A glutamate stands out among the alanines on the mostly helical face of the target, a bacterial EthD domain-containing protein, where the starting nanobody was placed. Every structure and every statement about binding here came from computational prediction, with nothing measured.

Target: MAKMLVIYKTPADPAAFDRHYFDVHIPLAKKLPGLRRYDVSRRPIVKLSAGEMPYLVGTLYFDSLDDIRAAFASEVGVACAADRRILAPGDDDLTMLLFDADEV

Starting nanobody: EVQLVESGGGVVQPGGSLRLSCAASGFIYGPNAMYWYRQAAGIERELIASINMFGFTYYVDSVKGRFTISRDNSENTMYLQMNSLRAEDTGLYYCAAAEVPTGRIRRYWGQGTLVTVSS

Computed backbone of the complex, before any changes:
Amino acid sequence: MAKMLVIYKTPADPAAFDRHYFDVHIPLAKKLPGLRRYDVSRRPIVKLSAGEMPYLVGTLYFDSLDDIRAAFASEVGVACAADRRILAPGDDDLTMLLFDADEV
Amino acid sequence: EVQLVESGGGVVQPGGSLRLSCAASGFIYGPNAMYWYRQAAGIERELIASINMFGFTYYVDSVKGRFTISRDNSENTMYLQMNSLRAEDTGLYYCAAAEVPTGRIRRYWGQGTLVTVSS
């Protein structure tokens, strides 16, 4: 199993972010080839360590890291990357991580 | 002005190989993704492979394991290595690119290069 973890910082306009994320971004991202599951953090996020408080955490689940790479390269993946710039215009506005994961 | 110029098409026997090239120019930051599409006679143009700015690749099932897309980052040139060619691979092959500077997708198309696989 593999995951794409997307951690958004607090946007300039949280209400506009939420409308766009739920009304536009999620429906688009659900079309990603190979996507198995997609969940989104509910507020409040409970942070138990130091560092910046995330605004929203999205987790997308795939069978493998190669499947995430293929989805990212697909036409839908390019559309998601474009749409992400509406949500988080700067590269510093979010963290995106791709990894294989084992159940331990 | 963005320009995409394909080359490398030709006639080849079944089981043969061809390498297609797409030279791209006119992007400010380089394309977010580049694509190969194929159009057989009487059929809509279909995506067959893509590669993005991170080097991640996507293939449709019909070409997986036979075709390899690659990109020369320094030259903005994309390649398609086509091995184990079949008669059904015959068609016009288009290079395409997507640029995403402002949250909108801008797409560009080449003129196409013809690939014929026949005995």
């Amino acid at each position: 199993m593999a995951k794409m973890l997307v951690i958004y910082k607090t946007p300039a306009d949280p209400a506009a972010f939420d409308r766009h994320y739920f009304d536009v971004h999620i429906p688009l991202a659900k079309k990603l080839p190979g996507l198995r599951r997609y969940d989104v953090s509910r507020r409040p996020i409970v942070k138990l360590s130091a560092g910046e408080m995330p605004y929203l955490v999205g987790t997308l689940y795939f069978d493998s890291l190669d499947d995430i790479r293929a989805a990212f390269a697909s036409e839908v993946g390019v559309a998601c990357a474009a749409d992400r710039r509406i949500l988080a215009p700067g590269d510093d506005d979010l963290t995106m991580l791709l990894f294989d994961a084992d159940e331990v | 002005e963005v320009q995409l110029v394909e080359s490398g098409g030709g006639v080849v026997q079944p089981g043969g190989s061809l390498r297609l090239s797409c030279a791209a120019s006119g992007f400010i930051y380089g394309p977010n993704a580049m694509y190969w599409y194929r159009q057989a006679a009487g059929i809509e143009r279909e995506l067959i492979a893509s590669i993005n700015m991170f080097g991640f690749t996507y293939y449709v099932d019909s070409v997986k394991g036979r075709f390899t897309i690659s990109r020369d980052n320094s030259e903005n040139t994309m390649y398609l290595q086509m091995n184990s060619l079949r008669a059904e691979d015959t068609g016009l092959y288009y290079c395409a690119a997507a640029e995403v500077p402002t949250g909108r997708i801008r797409r560009y198309w080449g003129q196409g290069t013809l690939v014929t696989v026949s005995s």

Numbering runs sequentially along each chain, without an antibody scheme. That glutamate, target E75, met binder framework residues Y35, Y37 and L47. CDR2 lay around target A73, and CDR3 against target V78, A79 and A82.

## Trial 1: Positions 52 and 107

In the binder, N52->Y/R107->Y replaced a CDR2 asparagine resting on target A73 and a CDR3 arginine grazing target E75. With this pair, the binder was predicted to underperform the start, which remained the working design. No reliable pose emerged, and neither tyrosine could be blamed separately.

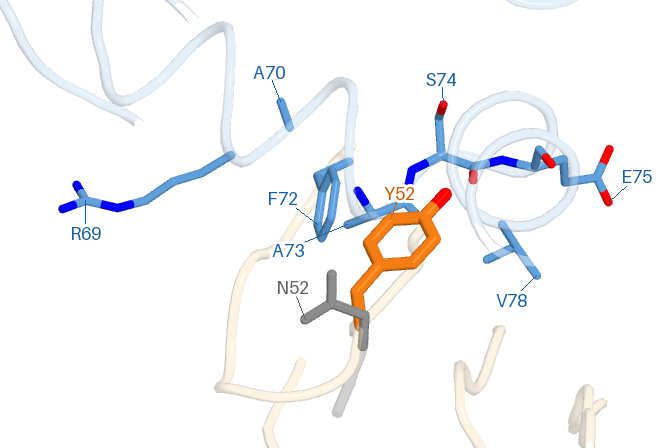
N52->Y overlaid on the earlier pose near target A73, with the old side chain gray, the new one orange and target residues blue. Only one of the repeated predictions is pictured each time, with dashes for its possible hydrogen bonds; a bond that most other predictions lack is treated as absent in the text.

## Trial 2: Positions 100 and 105

V100->I/I105->V changed CDR3, where V100 touched target A82 and I105 covered target V78, A79 and A82. Computed affinity improved, and this became the working design. I100 reached target A81, A82 and R85, its backbone hydrogen-bonding to R85, while V105 kept V78. The longer reach at 100 may have helped, though the mutations came together.

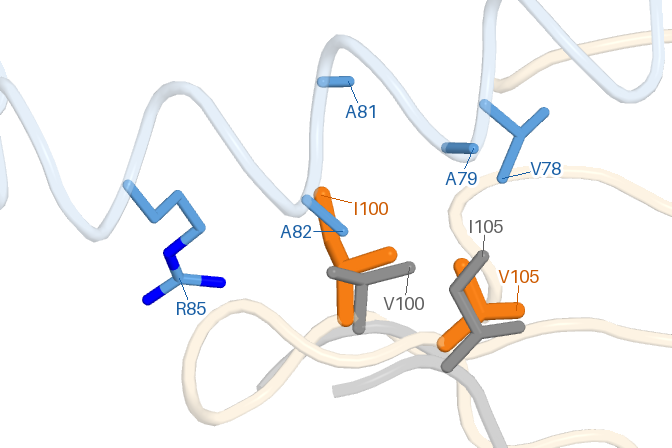
V100->I/I105->V beside target V78, A81, A82 and R85.

## Trial 3: Position 56

F56->Y added a hydroxyl to the CDR2 ring lying against target R69 and F72. The modelled interface was much less stable. The binder could not be placed with confidence; perhaps the hydroxyl lacked room or a hydrogen-bond partner.

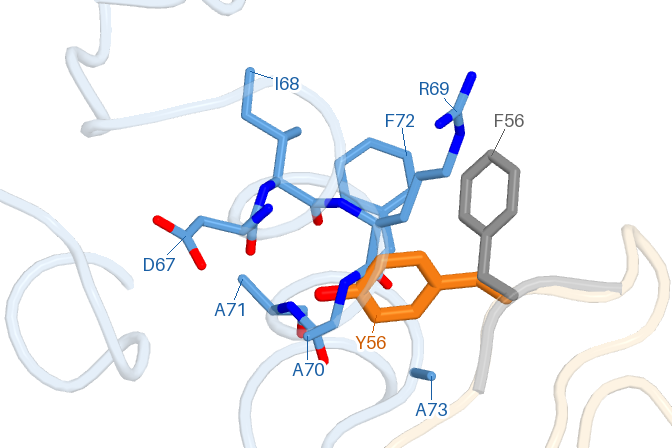
F56->Y overlaid on the earlier pose near target R69 and F72.

## Trial 4: Position 53

M53->K changed a CDR2 methionine with no consistent target contact. With lysine, the binder was expected to outbind the working design, and the mutation was kept. K53 found no steady partner either, although binder Y37 gained packing against target E75, and binder Y58 against target P33. The contacts offered no direct explanation.

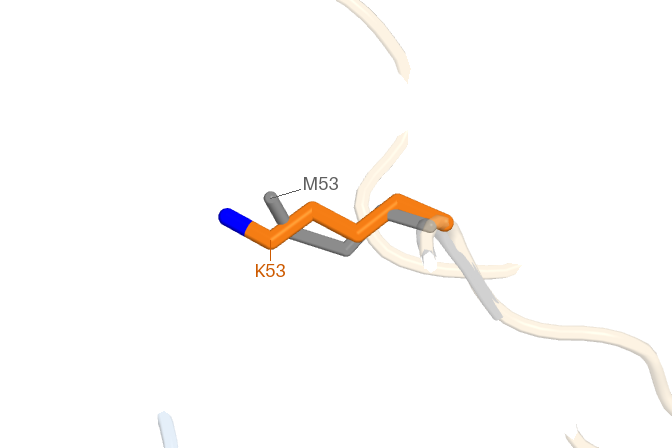
M53->K, with no target residue near enough to draw.

## Trial 5: Position 56

F56->K put a flexible cation in place of the ring against target R69 and F72. Predicted affinity fell far below that of the working design, and the pose was uncertain. Losing aromatic packing and bringing positive charge toward R69 were both plausible costs.

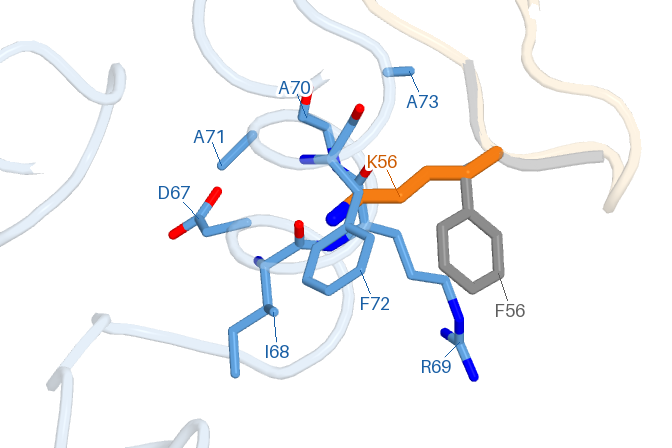
F56->K overlaid on the earlier pose near target R69 and F72.

## Trial 6: Positions 100 and 103

I100->T/G103->I altered the isoleucine on target A81, A82 and R85, and a CDR3 glycine skimming target A82, D83, R85 and I86. The interface was predicted to be far less stable. I103 touched target I86, but T100 retained only A82 and lost the hydrogen bond. I suspected the smaller, polar threonine, without being able to isolate it.

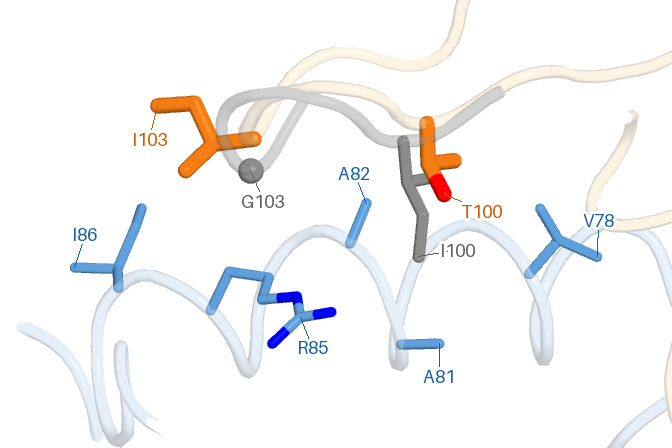
I100->T/G103->I beside target A82, R85 and I86.

## Trial 7: Position 98

A98->N enlarged a CDR3 alanine that just brushed target V78. With asparagine there, the binder was expected to fall well short of the working design. No dependable pose resulted; a polar amide may have fitted poorly beside that valine.

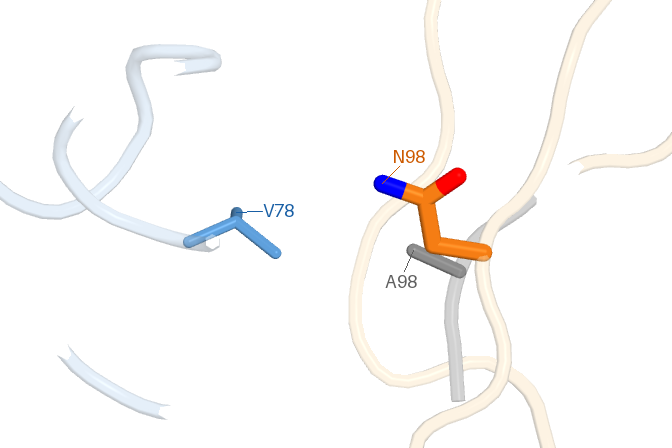
A98->N beside target V78.

## Trial 8: Position 50

S50->Y replaced the CDR2 serine that hydrogen-bonded to the backbone of target A73. In silico, affinity declined sharply. The placement was unresolved, but tyrosine probably could not fit where a short side chain had reached the target's main chain.

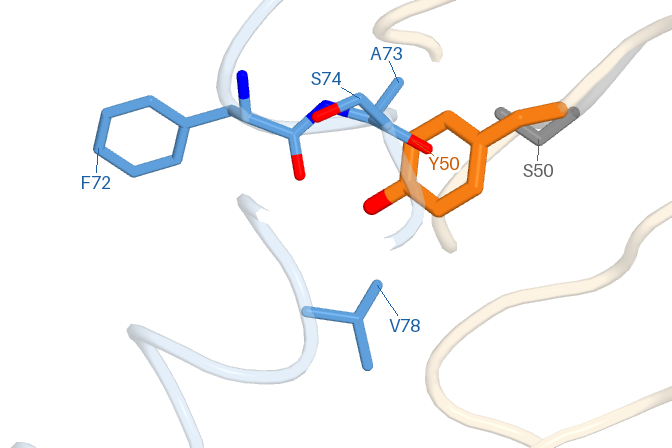
S50->Y overlaid on the earlier pose near target A73 and S74.

## Trial 9: Position 105

V105->F enlarged the CDR3 valine, then touching target V78 and A79. The computed interface was much less stable. F105 met target V78 and A82, but binder N52 lost target A73 and binder I100 lost its hydrogen bond to target R85. The ring may have wedged the surfaces apart.

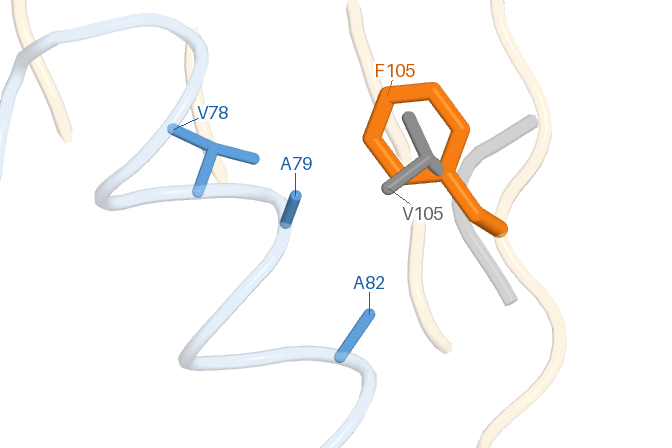
V105->F beside target V78, A79 and A82.

## Trial 10: Position 57

T57->L changed a CDR2 threonine in glancing contact with target R69, A70 and A73. The variant was predicted to track the working design closely and was not kept. Leucine stayed equally peripheral. Binder F56 gained target L98, perhaps offsetting the loss of binder Y58's contact with target P33 and binder R107's salt bridge to target E75.

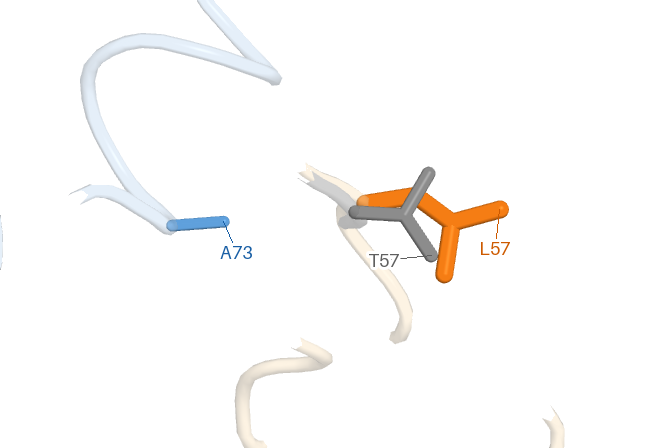
T57->L beside target A73.

## Trial 11: Position 28

I28->T changed a CDR1 residue with no lasting hold on the target. Computed affinity was on par with the working design, which kept I28. Threonine made no steady contact either, probably explaining the indifference.

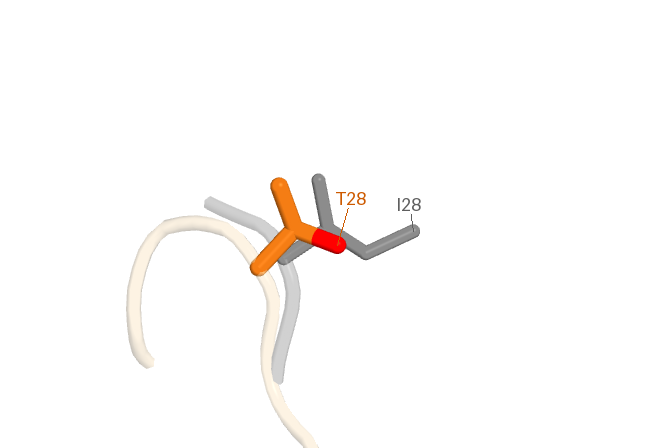
I28->T, with no target residue within drawing range.

## Trial 12: Position 107

R107->Y, now alone, removed the arginine salt-bridged to target E75. The modelled interface was less stable. Tyrosine only grazed the glutamate, suggesting that a neutral ring could not substitute for the charge pair.

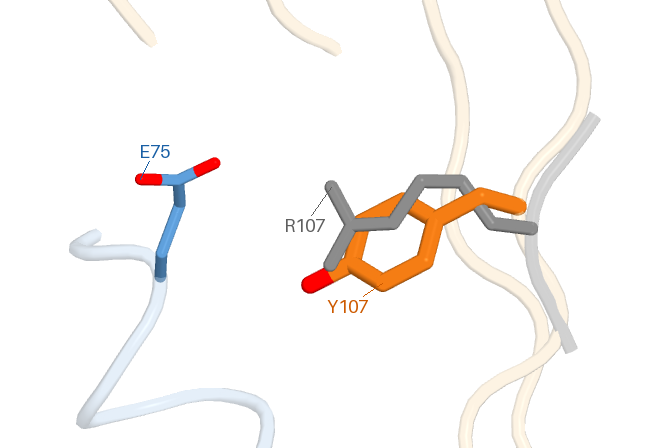
R107->Y beside target E75.

## Trial 13: Positions 100 and 101

I100->W/P101->E replaced the isoleucine on target A81, A82 and R85 and the neighboring proline, which brushed R85. With both, the binder was predicted to underperform the working design badly. W100 lay on target V78, A81 and A82 without the R85 hydrogen bond, and E101 scarcely reached A82. Either the bulk or the loss of proline's rigidity could have shifted the loop.

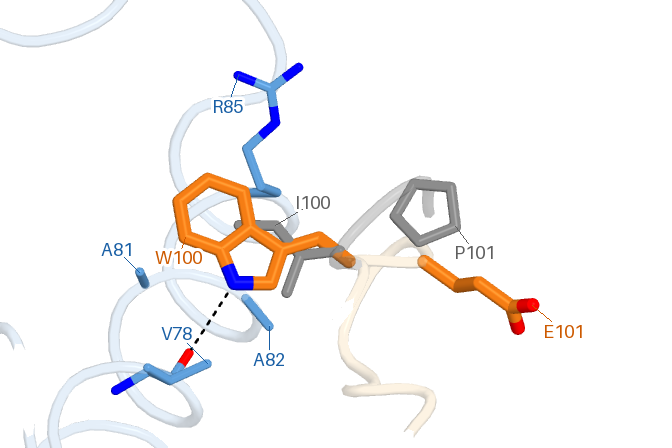
I100->W/P101->E beside target V78, A81, A82 and R85.

## Trial 14: Positions 100 and 104

I100->T/R104->P changed that same isoleucine and a CDR3 arginine lightly touching target A82. Predicted affinity dropped steeply, with no trustworthy pose. Threonine had now appeared in two poorly ranked variants, although proline could itself have distorted the backbone.

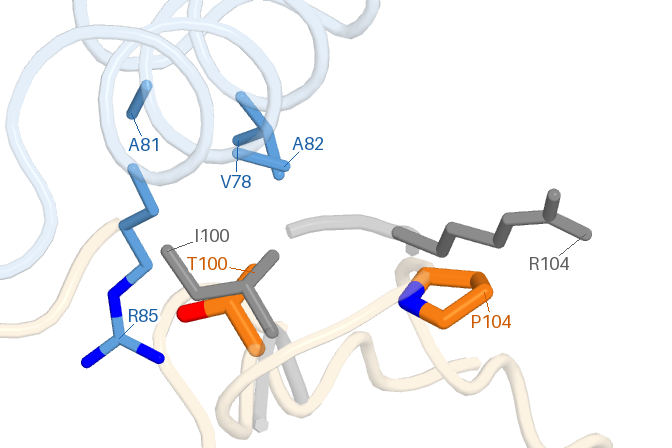
I100->T/R104->P beside target A81, A82 and R85.

## Trial 15: Position 58

Y58->N shortened the CDR2 tyrosine spanning target P33, A70, A73 and S74. The interface came out less stable in the model. N58 kept only the alanines, and binder Y37 lost its packing on target E75. The ring's breadth seemed to matter.

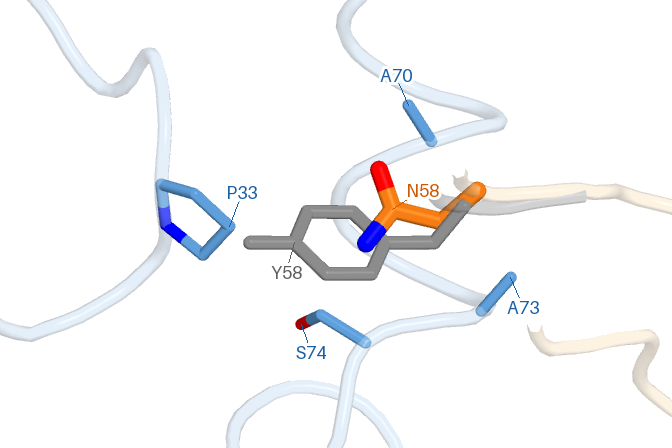
Y58->N beside target P33, A70, A73 and S74.

## Trial 16: Position 52

N52->M replaced the asparagine against target A73. With methionine, the binder was expected to trail the working design by a wide margin. As with the earlier variant carrying tyrosine here, no convincing pose appeared, hinting that this position preferred something small and polar.

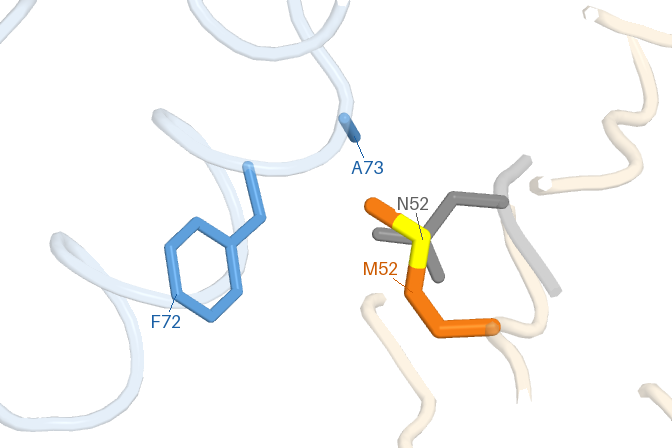
N52->M beside target F72 and A73.

## Trial 17: Positions 57 and 100

T57->S/I100->V trimmed the threonine skirting target R69, A70 and A73 and the isoleucine on target A81, A82 and R85. Computed affinity declined. S57 stayed marginal, while V100 kept the hydrogen bond but lost A81. Binder Y37's packing and R107's salt bridge with target E75 also went, as did binder Y58's contact with target P33. Shortening residue 100 was my likelier explanation, though it was not isolated.

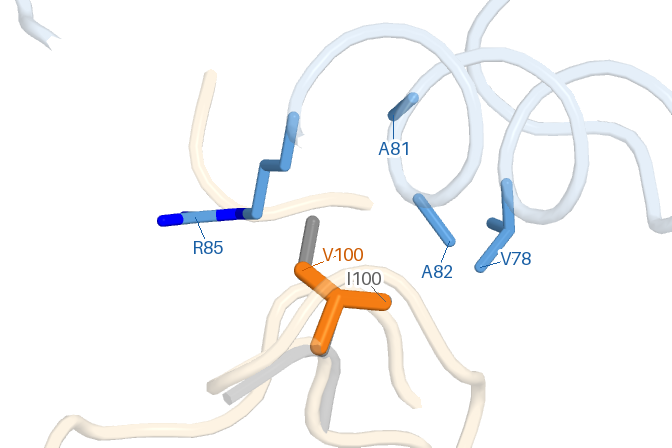
I100->V beside target A81, A82 and R85.

## Trial 18: Position 103

G103->N gave a side chain to the glycine near target A82, D83, R85 and I86. The predicted interface was about as stable as before, so glycine stayed. N103 leaned on target I86 and the backbone of binder T102 hydrogen-bonded to target R85, without evident net benefit.

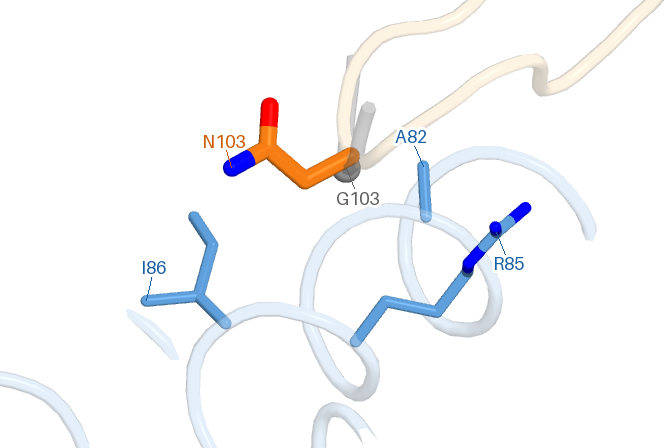
G103->N beside target A82, R85 and I86.

## Trial 19: Position 32

N32->Y enlarged a CDR1 asparagine that hardly reached target V78. With tyrosine, the binder was predicted to outbind the working design, and the mutation was kept. Y32 settled against target V78 and A81; binder F56 gained target L98, while binder N52 lost target A73. The ring probably helped by covering nonpolar helix surface.

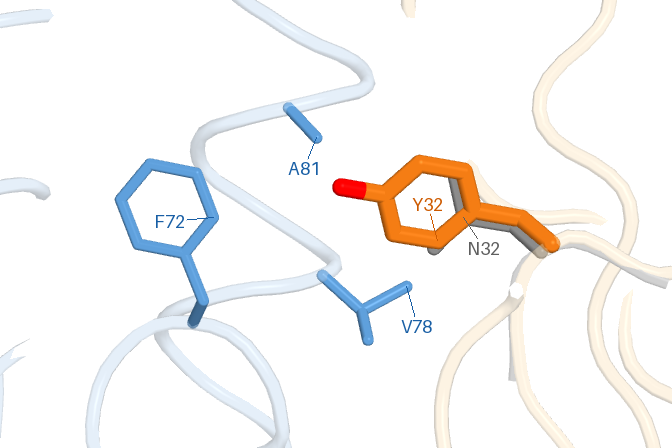
N32->Y beside target F72, V78 and A81.

## The resulting design

The best design carried N32->Y/M53->K/V100->I/I105->V. It was predicted to bind far better than the start, with a confidently modelled interface.

Final nanobody: EVQLVESGGGVVQPGGSLRLSCAASGFIYGPYAMYWYRQAAGIERELIASINKFGFTYYVDSVKGRFTISRDNSENTMYLQMNSLRAEDTGLYYCAAAEIPTGRVRRYWGQGTLVTVSS

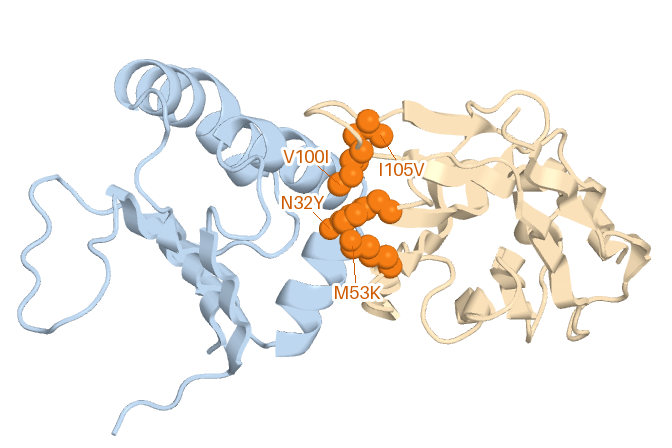
The final complex, with the target pale blue, the binder pale orange and side chains that differ from the start as orange spheres.

## What this target wanted

The predictions favored well-fitted nonpolar cover over target V78, A81 and A82: tyrosine at binder position 32, isoleucine at 100 and a compact aliphatic residue at 105. Backbone hydrogen bonds from binder I100 to target R85 and binder G103 to target A82 accompanied that packing.

In CDR2 they favored phenylalanine at 56 against target R69, F72 and L98, a broad ring at 58, and small polar residues at 50 and 52 near target A73. Target E75 was best served by binder R107's positive charge, alongside a hydrogen bond from binder Y37 and packing from L47. Binder K53 was preferred for unclear reasons, even though it ended near the like charge of target R85, and positions 28, 57 and 103 tolerated the single mutations tried.

The predictions argued against extra bulk at binder positions 50, 52, 98 and 105, a hydroxyl or positive charge at 56, and removing the ring at 58 or the charge at 107. Every variant that gave up I100 also fared worse, though always with another mutation present.